# Shaping a nanobody against an Idiomarina PEGA domain

The target is a PEGA domain-containing protein from Idiomarina, and the sequence used here may be just one domain of it.

Target sequence: MKKALLLAASLSLLTTACAYQPHQETQVVDDRPQVSFVWQHDSVDADQAEVYVDGQRFGTVSEFAYPDNAVPVLIGEHVIEVRHGDTVLYSKRDYFGESISYKLEVTND

The binder is a nanobody of 113 residues, numbered sequentially along the chain rather than by an antibody scheme.

Starting design: EVQLVESGGGVVQPGGSLRLSCVASRITLDGNYLAWYRQTPGNQRDWLATIGSGGGTFYADSVKGRFTVSRDNAKNTVYLQMNSLRPEDTALYYCRDYLSIYWGQGTLVTVSS

Modelled complex:
């Protein structure tokens, strides 16, 4: 009698546990800083503006446009530049912290 | 999924040197940049140094001139050479590449007087 009741409760708990377990309990949280760009420059297209992190090219500004896209960076200090050819349109030296999203606005000159 | 393995930690006297290694276990570090960190109990991880795919290096002020990061692509390994070690360098040391969302177990460095 009492053992049959426990078995029924266990079945209910197992189905609930299966619903929770597959994607909530084992998922690793991405703690990398995320950097996105708001493009407000009048004379250069975002497709022609290049993102550099610590002197390395990562792509174009349009590839990392806020709000839908971002470039992850390592936790730590970085110099983030936006370049068009040899011209630096934007430069930021800062510490980029764990699990923080950064919105960088690039304006004219 | 990239996992990095830190090694080369140990016990050393002040003024001594150690070289730490960071090895990717399943994929090449294929031009990605990698950074070294350390952590003491009860504190957040501190960034120490970064090496870029082109070999450019950046250092935190606390280690500049004493620590050197380098890469050996043939061995898929990044090194941290630590010279002139001080008791405050005692910590658990970690490496992390740009693509990783994981921390390894780290390698312990103890600098005891």
């Amino acid at each position: 009698m009492k053992k049959a009741l426990l078995l029924a409760a266990s079945l209910s708990l197992l189905t609930t546990a299966c619903a929770y377990q597959p994607h909530q309990e084992t998922q690793v949280v991405d703690d990398r800083p995320q950097v996105s760009f708001v493009w407000q420059h009048d004379s250069v297209d975002a497709d022609q503006a290049e993102v550099y992190v610590d002197g390395q090219r990562f792509g174009t500004v349009s590839e990392f446009a806020y709000p839908d896209n971002a470039v992850p960076v390592l936790i730590g200090e970085h110099v983030i530049e936006v370049r068009h050819g040899d011209t630096v349109l934007y430069s930021k030296r800062d510490y980029f912290g764990e699990s923080i999203s950064y919105k960088l606005e690039v304006t004219n000159d | 999924e990239v996992q990095l393995v830190e090694s080369g930690g140990g016990v050393v006297q002040p003024g001594g040197s150690l070289r730490l290694s960071c090895v990717a276990s399943r994929i090449t570090l294929d031009g990605n940049y990698l950074a070294w960190y350390r952590q003491t109990p009860g504190n957040q991880r501190d960034w120490l140094a970064t090496i870029g795919s082109g070999g450019g290096t950046f250092y935190a002020d606390s280690v500049k001139g004493r620590f050197t990061v380098s890469r050996d692509n043939a061995k898929n390994t990044v090194y941290l050479q630590m010279n002139s070690l001080r008791p405050e360098d005692t910590a658990l040391y970690y490496c992390r590449d740009y693509l990783s969302i994981y921390w390894g177990q780290g390698t312990l460095v103890t600098v005891s007087s």

The site on the target combines a loop running from V28 to R32, a stretch from V53 to F58, and another from L74 to V79, with R93 and Y95 alongside. It mixes hydrophobic side chains with acidic ones such as D31, D54 and E77.

Nothing here is measured: all structures and binding effects are computational predictions. Each trial alters the incumbent, the best design so far, and only a variant that improves on it takes its place.

## The hydrophobic contacts

We begin with F58Y+I101F. The binder's F58, in CDR2, rests against target D54, while its I101, in CDR3, lies on target V28, D30 and R32. Give me a call on this pair: keep, cut, or indifferent? Cut; predicted binding worsens. Both new residues touch the same partners as before, so the contacts offer no explanation, and this trial cannot divide the blame between them.

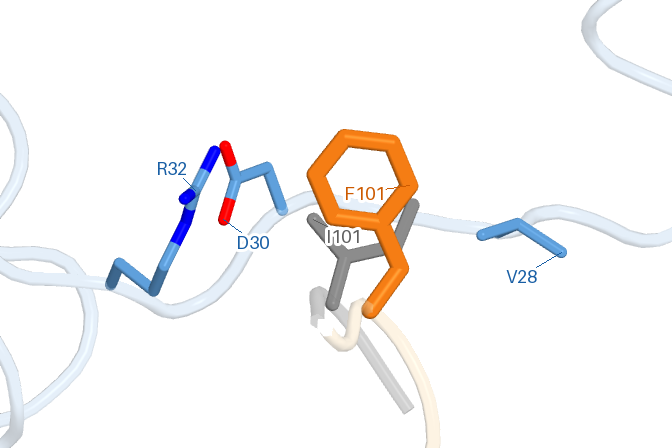
I101F beside target V28, D30 and R32, with the old side chain gray, the new one orange and target residues blue. Throughout, dashed lines are the polar contacts of just the one model drawn; the text goes by what most predictions agree on, which may be fewer bonds.

In CDR1, the binder's Y33 packs against the target's F58, L74 and H78. Might the Y33M variant be expected to bind more poorly? No; it should bind better, and it becomes the incumbent. Methionine gives up H78 but keeps target F58 and L74 and adds V53 and D54. Binder Y98 also gains a hydrogen bond to the backbone of target P72. A flexible, nonpolar chain probably fits this largely hydrophobic patch better than a rigid ring.

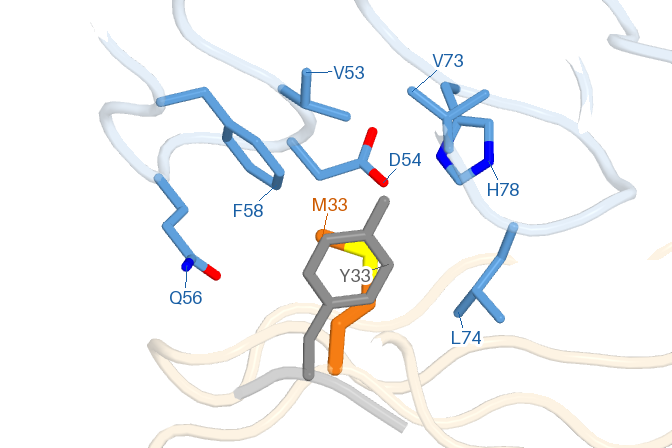
Y33M among target V53, D54, F58, L74 and H78.

In this incumbent, binder I101 leans on target V28 and D30. Does I101A favour binding or disfavour it? Disfavours it, by prediction. Alanine only grazes the loop, and although binder R96 gains contact with target L74, that seems not to repay the lost packing.

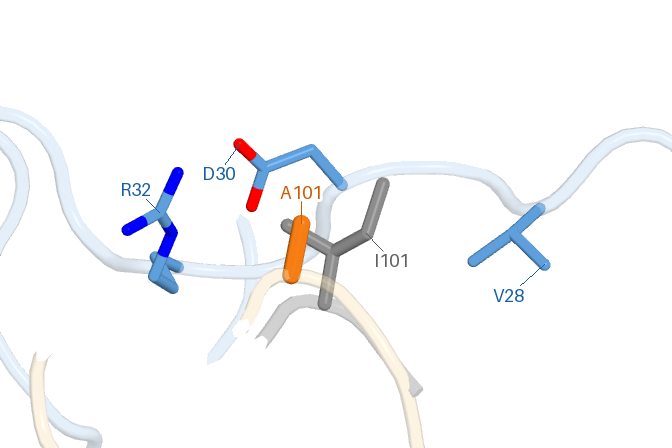
I101A next to target V28, D30 and R32.

## Around the target's aspartates

The binder's R96, in CDR3, forms a salt bridge with target D31. What is your call on R96Y: keep, cut, or indifferent? Cut; predicted binding falls sharply. The variant has no trustworthy placement on the target. Tyrosine offers bulk but no positive charge, which suggests that the pairing with D31 helps hold the complex together.

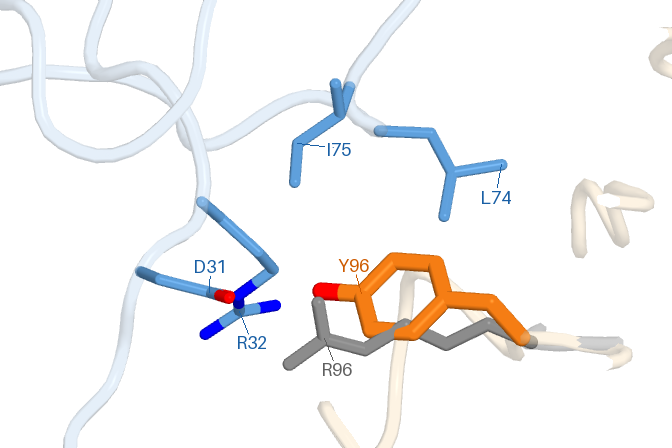
R96Y, laid onto the earlier design's pose, near target D31, R32, L74 and I75.

Now take G31K+F58R. Binder G31, in CDR1, merely brushes target Q56, and binder F58 still rests on target D54. Should we expect this variant to bind more poorly? No; it should bind better, and both replacements pass into the incumbent.

K31 remains at the fringe of Q56, whereas R58 forms a salt bridge with D54 and packs on target E77, despite coming close to the like charge of target R93. Binder Y98 trades its contacts with target P72 for L74, which binder R96 also touches. Placing a positive charge among acids is the likelier source of the gain, but the two replacements are not tested apart.

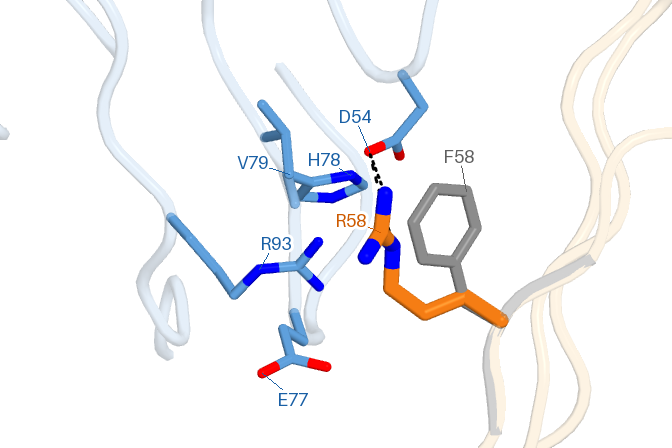
F58R, with the old binder laid onto the new pose, near target D54, E77 and R93.

Binder I101 now touches target V28, D30 and R32. Does I101A favour binding in this setting, or disfavour it? The prediction again disfavours it. Alanine makes only glancing contact with D30 and R32. The same result in two backgrounds suggests that a methyl group is too short to cover this loop.

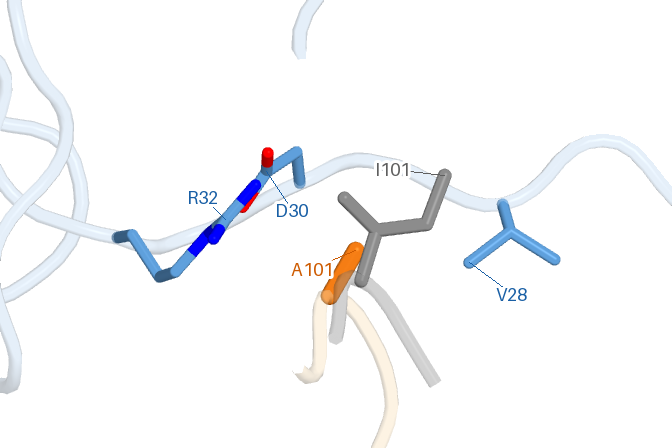
I101A alongside target V28, D30 and R32.

Binder R96 pairs with target D31 and lies against L74, and R96K preserves its charge. Keep, cut, or indifferent? Cut; modelled binding is far worse. No dependable pose emerges, so charge alone appears insufficient. Arginine reaches farther, and its flat guanidinium group can give a carboxylate two hydrogen bonds at once, a geometry lysine cannot copy.

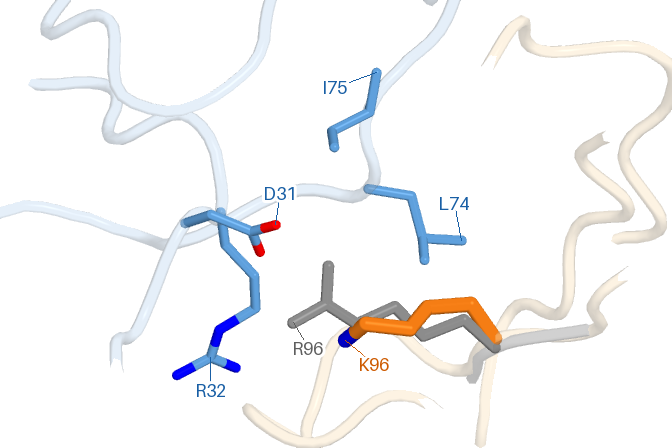
R96K, superimposed on the earlier design's pose, near target D31, R32, L74 and I75.

## CDR3 and the opposite flank

I101L rearranges the branching of the binder side chain that covers target V28, D30 and R32. Might this variant be expected to bind more poorly? No; binding should be similar, so the incumbent stays. Leucine holds V28 and D30 but lets go of R32. Binder R96 and Y98 lose target L74, and Y98 regains its packing and hydrogen bond at P72. An aliphatic chain of the same size seems to serve about equally well.

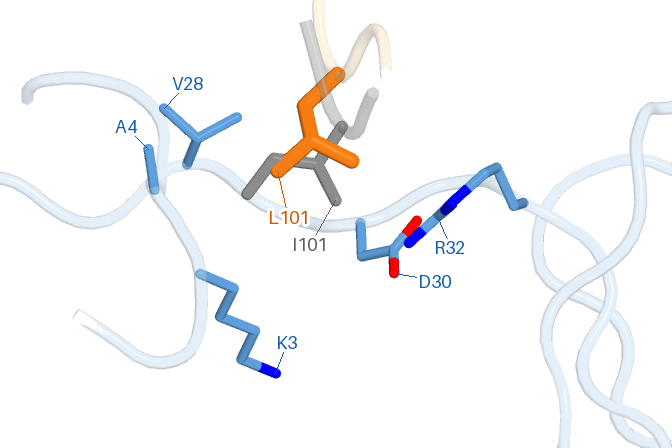
L101 in the I101L variant, with target V28, D30 and R32.

Binder D97, in CDR3, scarcely reaches target L74. Does D97P favour binding or disfavour it? It strongly disfavours predicted binding. The model finds no convincing complex, and so faint a contact cannot explain that. Proline restricts the backbone and removes an amide hydrogen, so it may distort the segment that presents the neighbouring R96 and Y98.

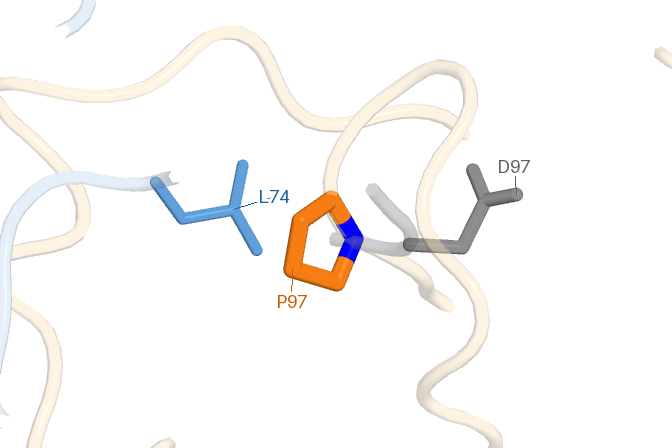
D97P near target L74.

Over in CDR2, binder R58 bridges to target D54 and rests on E77, close to R93. Your call on R58N: keep, cut, or indifferent? Cut; predicted binding drops a long way. Asparagine finds no stable partner, the nanobody shifts, and its I101 and Y102 both leave target V28. A short, neutral side chain probably cannot secure this flank, and the effect spreads across the interface.

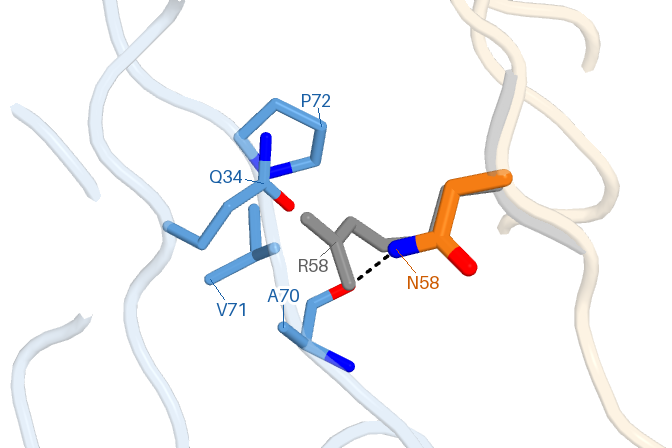
R58N, with the old binder laid onto the new pose, shown with target Q34, A70, V71 and P72.

R96T puts a small polar residue where the binder's arginine meets target D31 and L74. Would you expect poorer binding? Yes, much poorer binding is expected. Threonine hardly reaches L74, and the salt bridge is gone. Binder W103 gains packing on D31, but binder M33 loses target D54 and Y98 loses L74. Taken with tyrosine and lysine, this points to a need for both arginine's charge and its shape.

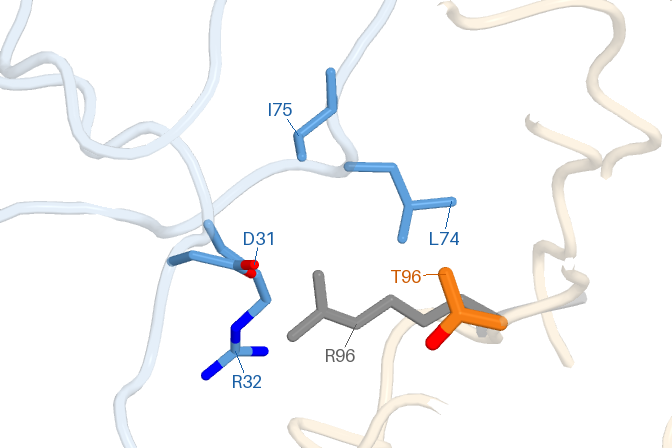
R96T near target D31, R32, L74 and I75.

Here is I101F on its own, at the binder position facing target V28, D30 and R32. Does it favour binding or disfavour it? The prediction disfavours it. The ring keeps all those partners, but binder Y102 loses V28, R96 and Y98 lose target L74, and Y98 turns to P72. Leucine causes much the same rearrangement without penalty, apart from the Y102 loss, so the larger ring may be crowding that neighbour. I101F could therefore account for the first trial's result, leaving F58Y unresolved.

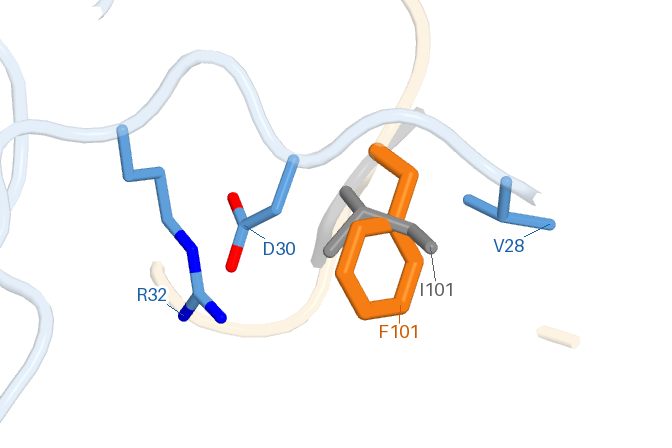
I101F against target V28, D30 and R32.

Binder Y98, in CDR3, hydrogen-bonds through its backbone to target R32 and packs on the target's F58 and L74. Y98F removes only its hydroxyl: keep, cut, or indifferent? Cut; modelled binding worsens greatly. No reliable pose remains. The incumbent's contacts do not explain this, since phenylalanine could make them all. The hydroxyl does bond to the backbone of target P72 in some related designs, which hints at a role without establishing one.

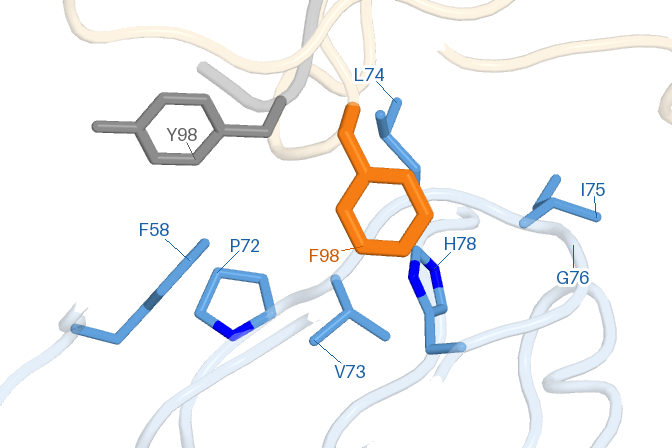
Y98F, laid onto the earlier design's pose, among target F58, P72, L74 and H78.

Y98P alters both the binder ring that lies on target F58 and L74 and the backbone that meets R32. Might this variant be expected to bind more poorly? Yes, far poorer binding is expected. It cannot be placed with any certainty. Proline lacks an aromatic ring and constrains the backbone, but since even phenylalanine fares badly, the requirement may be for tyrosine as a whole.

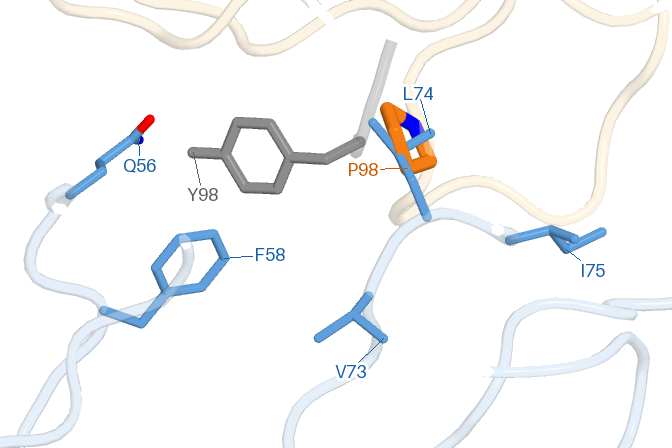
Y98P, superimposed on the earlier design's pose, near target F58, V73, L74 and I75.

## CDR2 and the target surface around D54

R58E reverses the charge of the binder residue that sits by target D54, E77 and R93. Does that favour binding or disfavour it? It heavily disfavours predicted binding. The model settles on no credible pose. Glutamate might in principle pair with R93, but repulsion from the two acids probably dominates.

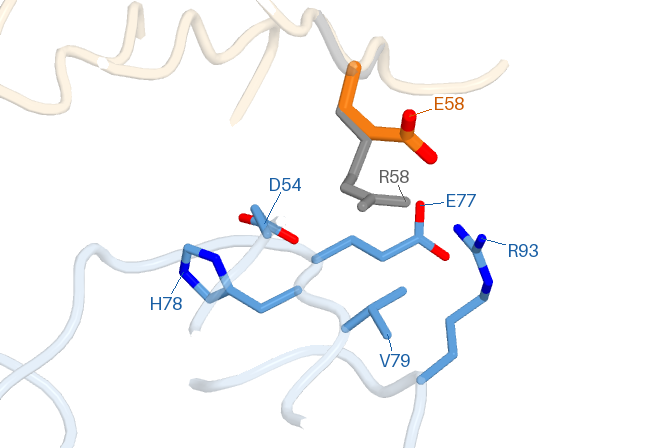
R58E, laid onto the earlier design's pose, near target D54, E77 and R93.

R58T puts a short, uncharged residue in place of the binder's link to target D54 and E77. Keep, cut, or indifferent? Cut; predicted binding is much weaker. Threonine makes no lasting contact, the pose moves, and binder R96 loses target L74. Earlier designs manage with an uncharged phenylalanine here, so reach and bulk probably count alongside charge.

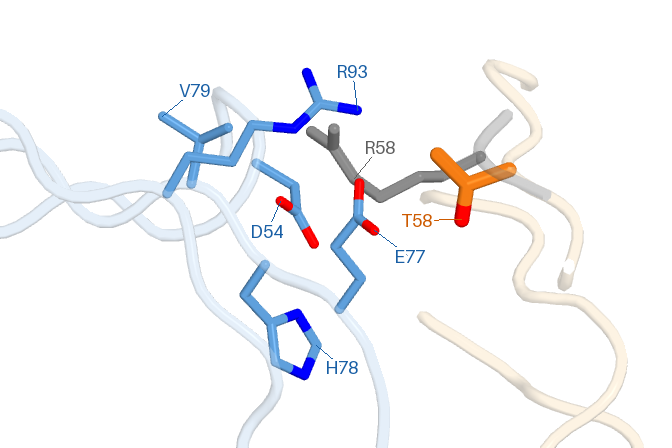
R58T beside target D54, E77 and R93.

Consider R58K+Y98E, which changes both the binder's partner for target D54 and E77 and its contact with target R32, F58 and L74. Should we expect poorer binding? Yes, and by a wide margin. The predicted complex is too uncertain to read. Glutamate would put a charge against hydrophobic residues, and the other replacements of Y98 are already damaging, so we cannot tell whether lysine would serve at position 58.

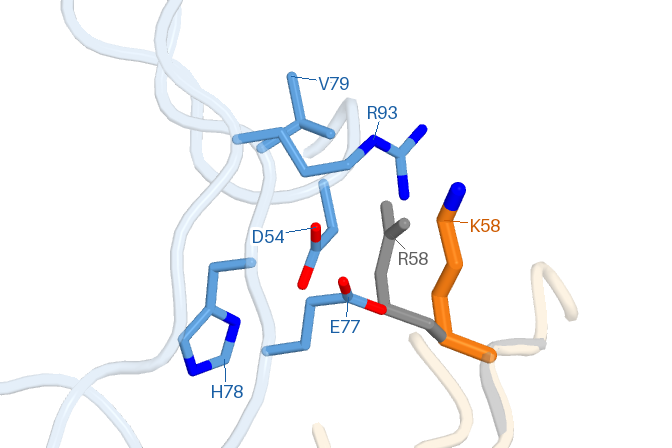
R58K, superimposed on the earlier design's pose, near target D54, E77 and R93.

Binder G52, in CDR2, has no consistent contact with the target. Does G52N favour binding or disfavour it? Favours it, by prediction, and this variant becomes the incumbent. Asparagine hydrogen-bonds to the backbone of target D54. Meanwhile binder M33 gains packing on target Q56, A35 meets L74, and the backbone of S53 bonds to Q56. A compact amide appears to use an available backbone partner and settle the surrounding contacts.

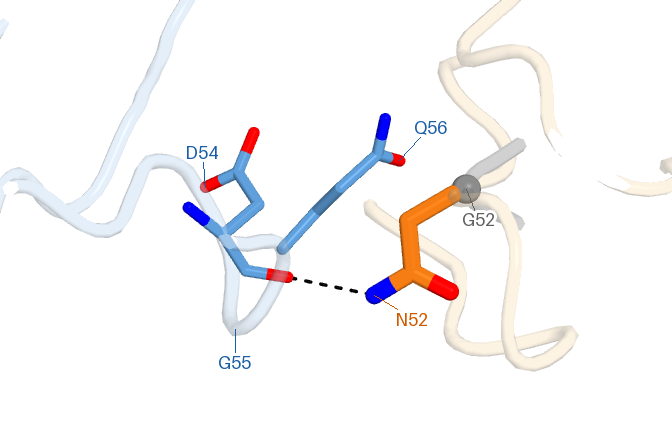
G52N beside target D54, G55 and Q56.

Next door, binder S53 packs against target Q56 and hydrogen-bonds to it through both backbone and side chain. Give me a call on S53R: keep, cut, or indifferent? Cut; predicted binding deteriorates badly. No well-supported pose is found. Arginine is probably too long to reproduce serine's close fit, and it may bring its charge near target R57.

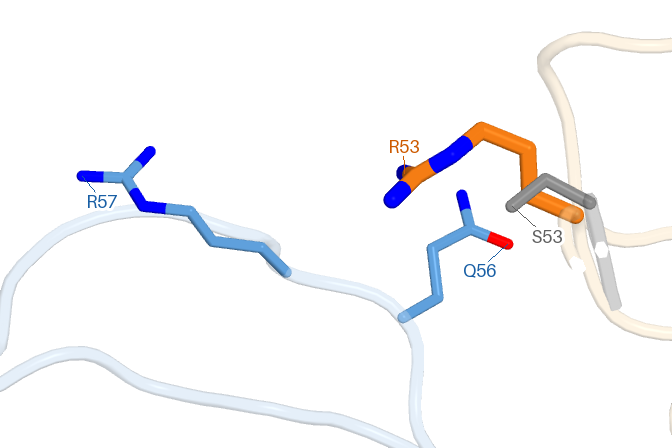
S53R, laid onto the earlier design's pose, near target Q56 and R57.

## The whole interface

The best design overall carries G31K+Y33M+G52N+F58R. It is predicted to bind far better than the starting design, and its interface is modelled with confidence.

Final design: EVQLVESGGGVVQPGGSLRLSCVASRITLDKNMLAWYRQTPGNQRDWLATINSGGGTRYADSVKGRFTVSRDNAKNTVYLQMNSLRPEDTALYYCRDYLSIYWGQGTLVTVSS

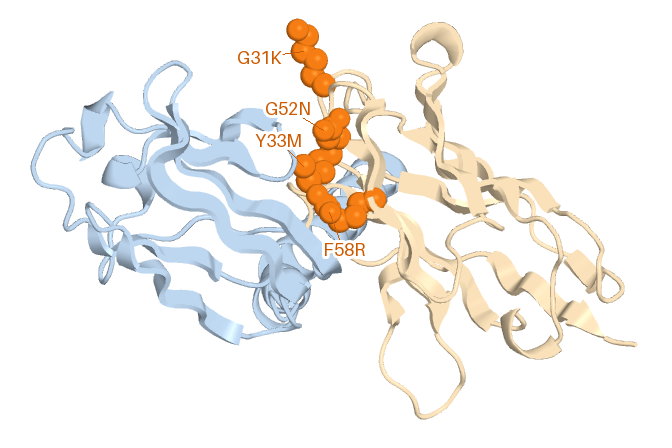
The whole final complex, with the target pale blue, the binder pale orange and side chains that differ from the start as orange spheres.

What, then, does this target want? The predictions favour two binder arginines: R96 for target D31, and R58, which in the final model bridges to both D54 and E77. Between them they favour a flexible, nonpolar M33 and an intact Y98 over the target's F58 and L74. At the edges they favour small polar residues, N52 and S53, for the D54 backbone and Q56, and a medium-sized aliphatic residue, isoleucine or leucine, at position 101 beside target V28.

The binder's framework contributes too, though no trial tests it: Y37 bonds to the backbone of target I75, W47 covers I75 to E77 and Y95, and W103 bonds to D31. The separate value of binder K31 is unknown.

The predictions argue against short or acidic side chains at binder position 58, proline at 97 or 98, arginine at 53, and alanine or phenylalanine at 101. They also warn against trusting a replacement because it looks conservative, since R96K and Y98F both carry a large predicted cost.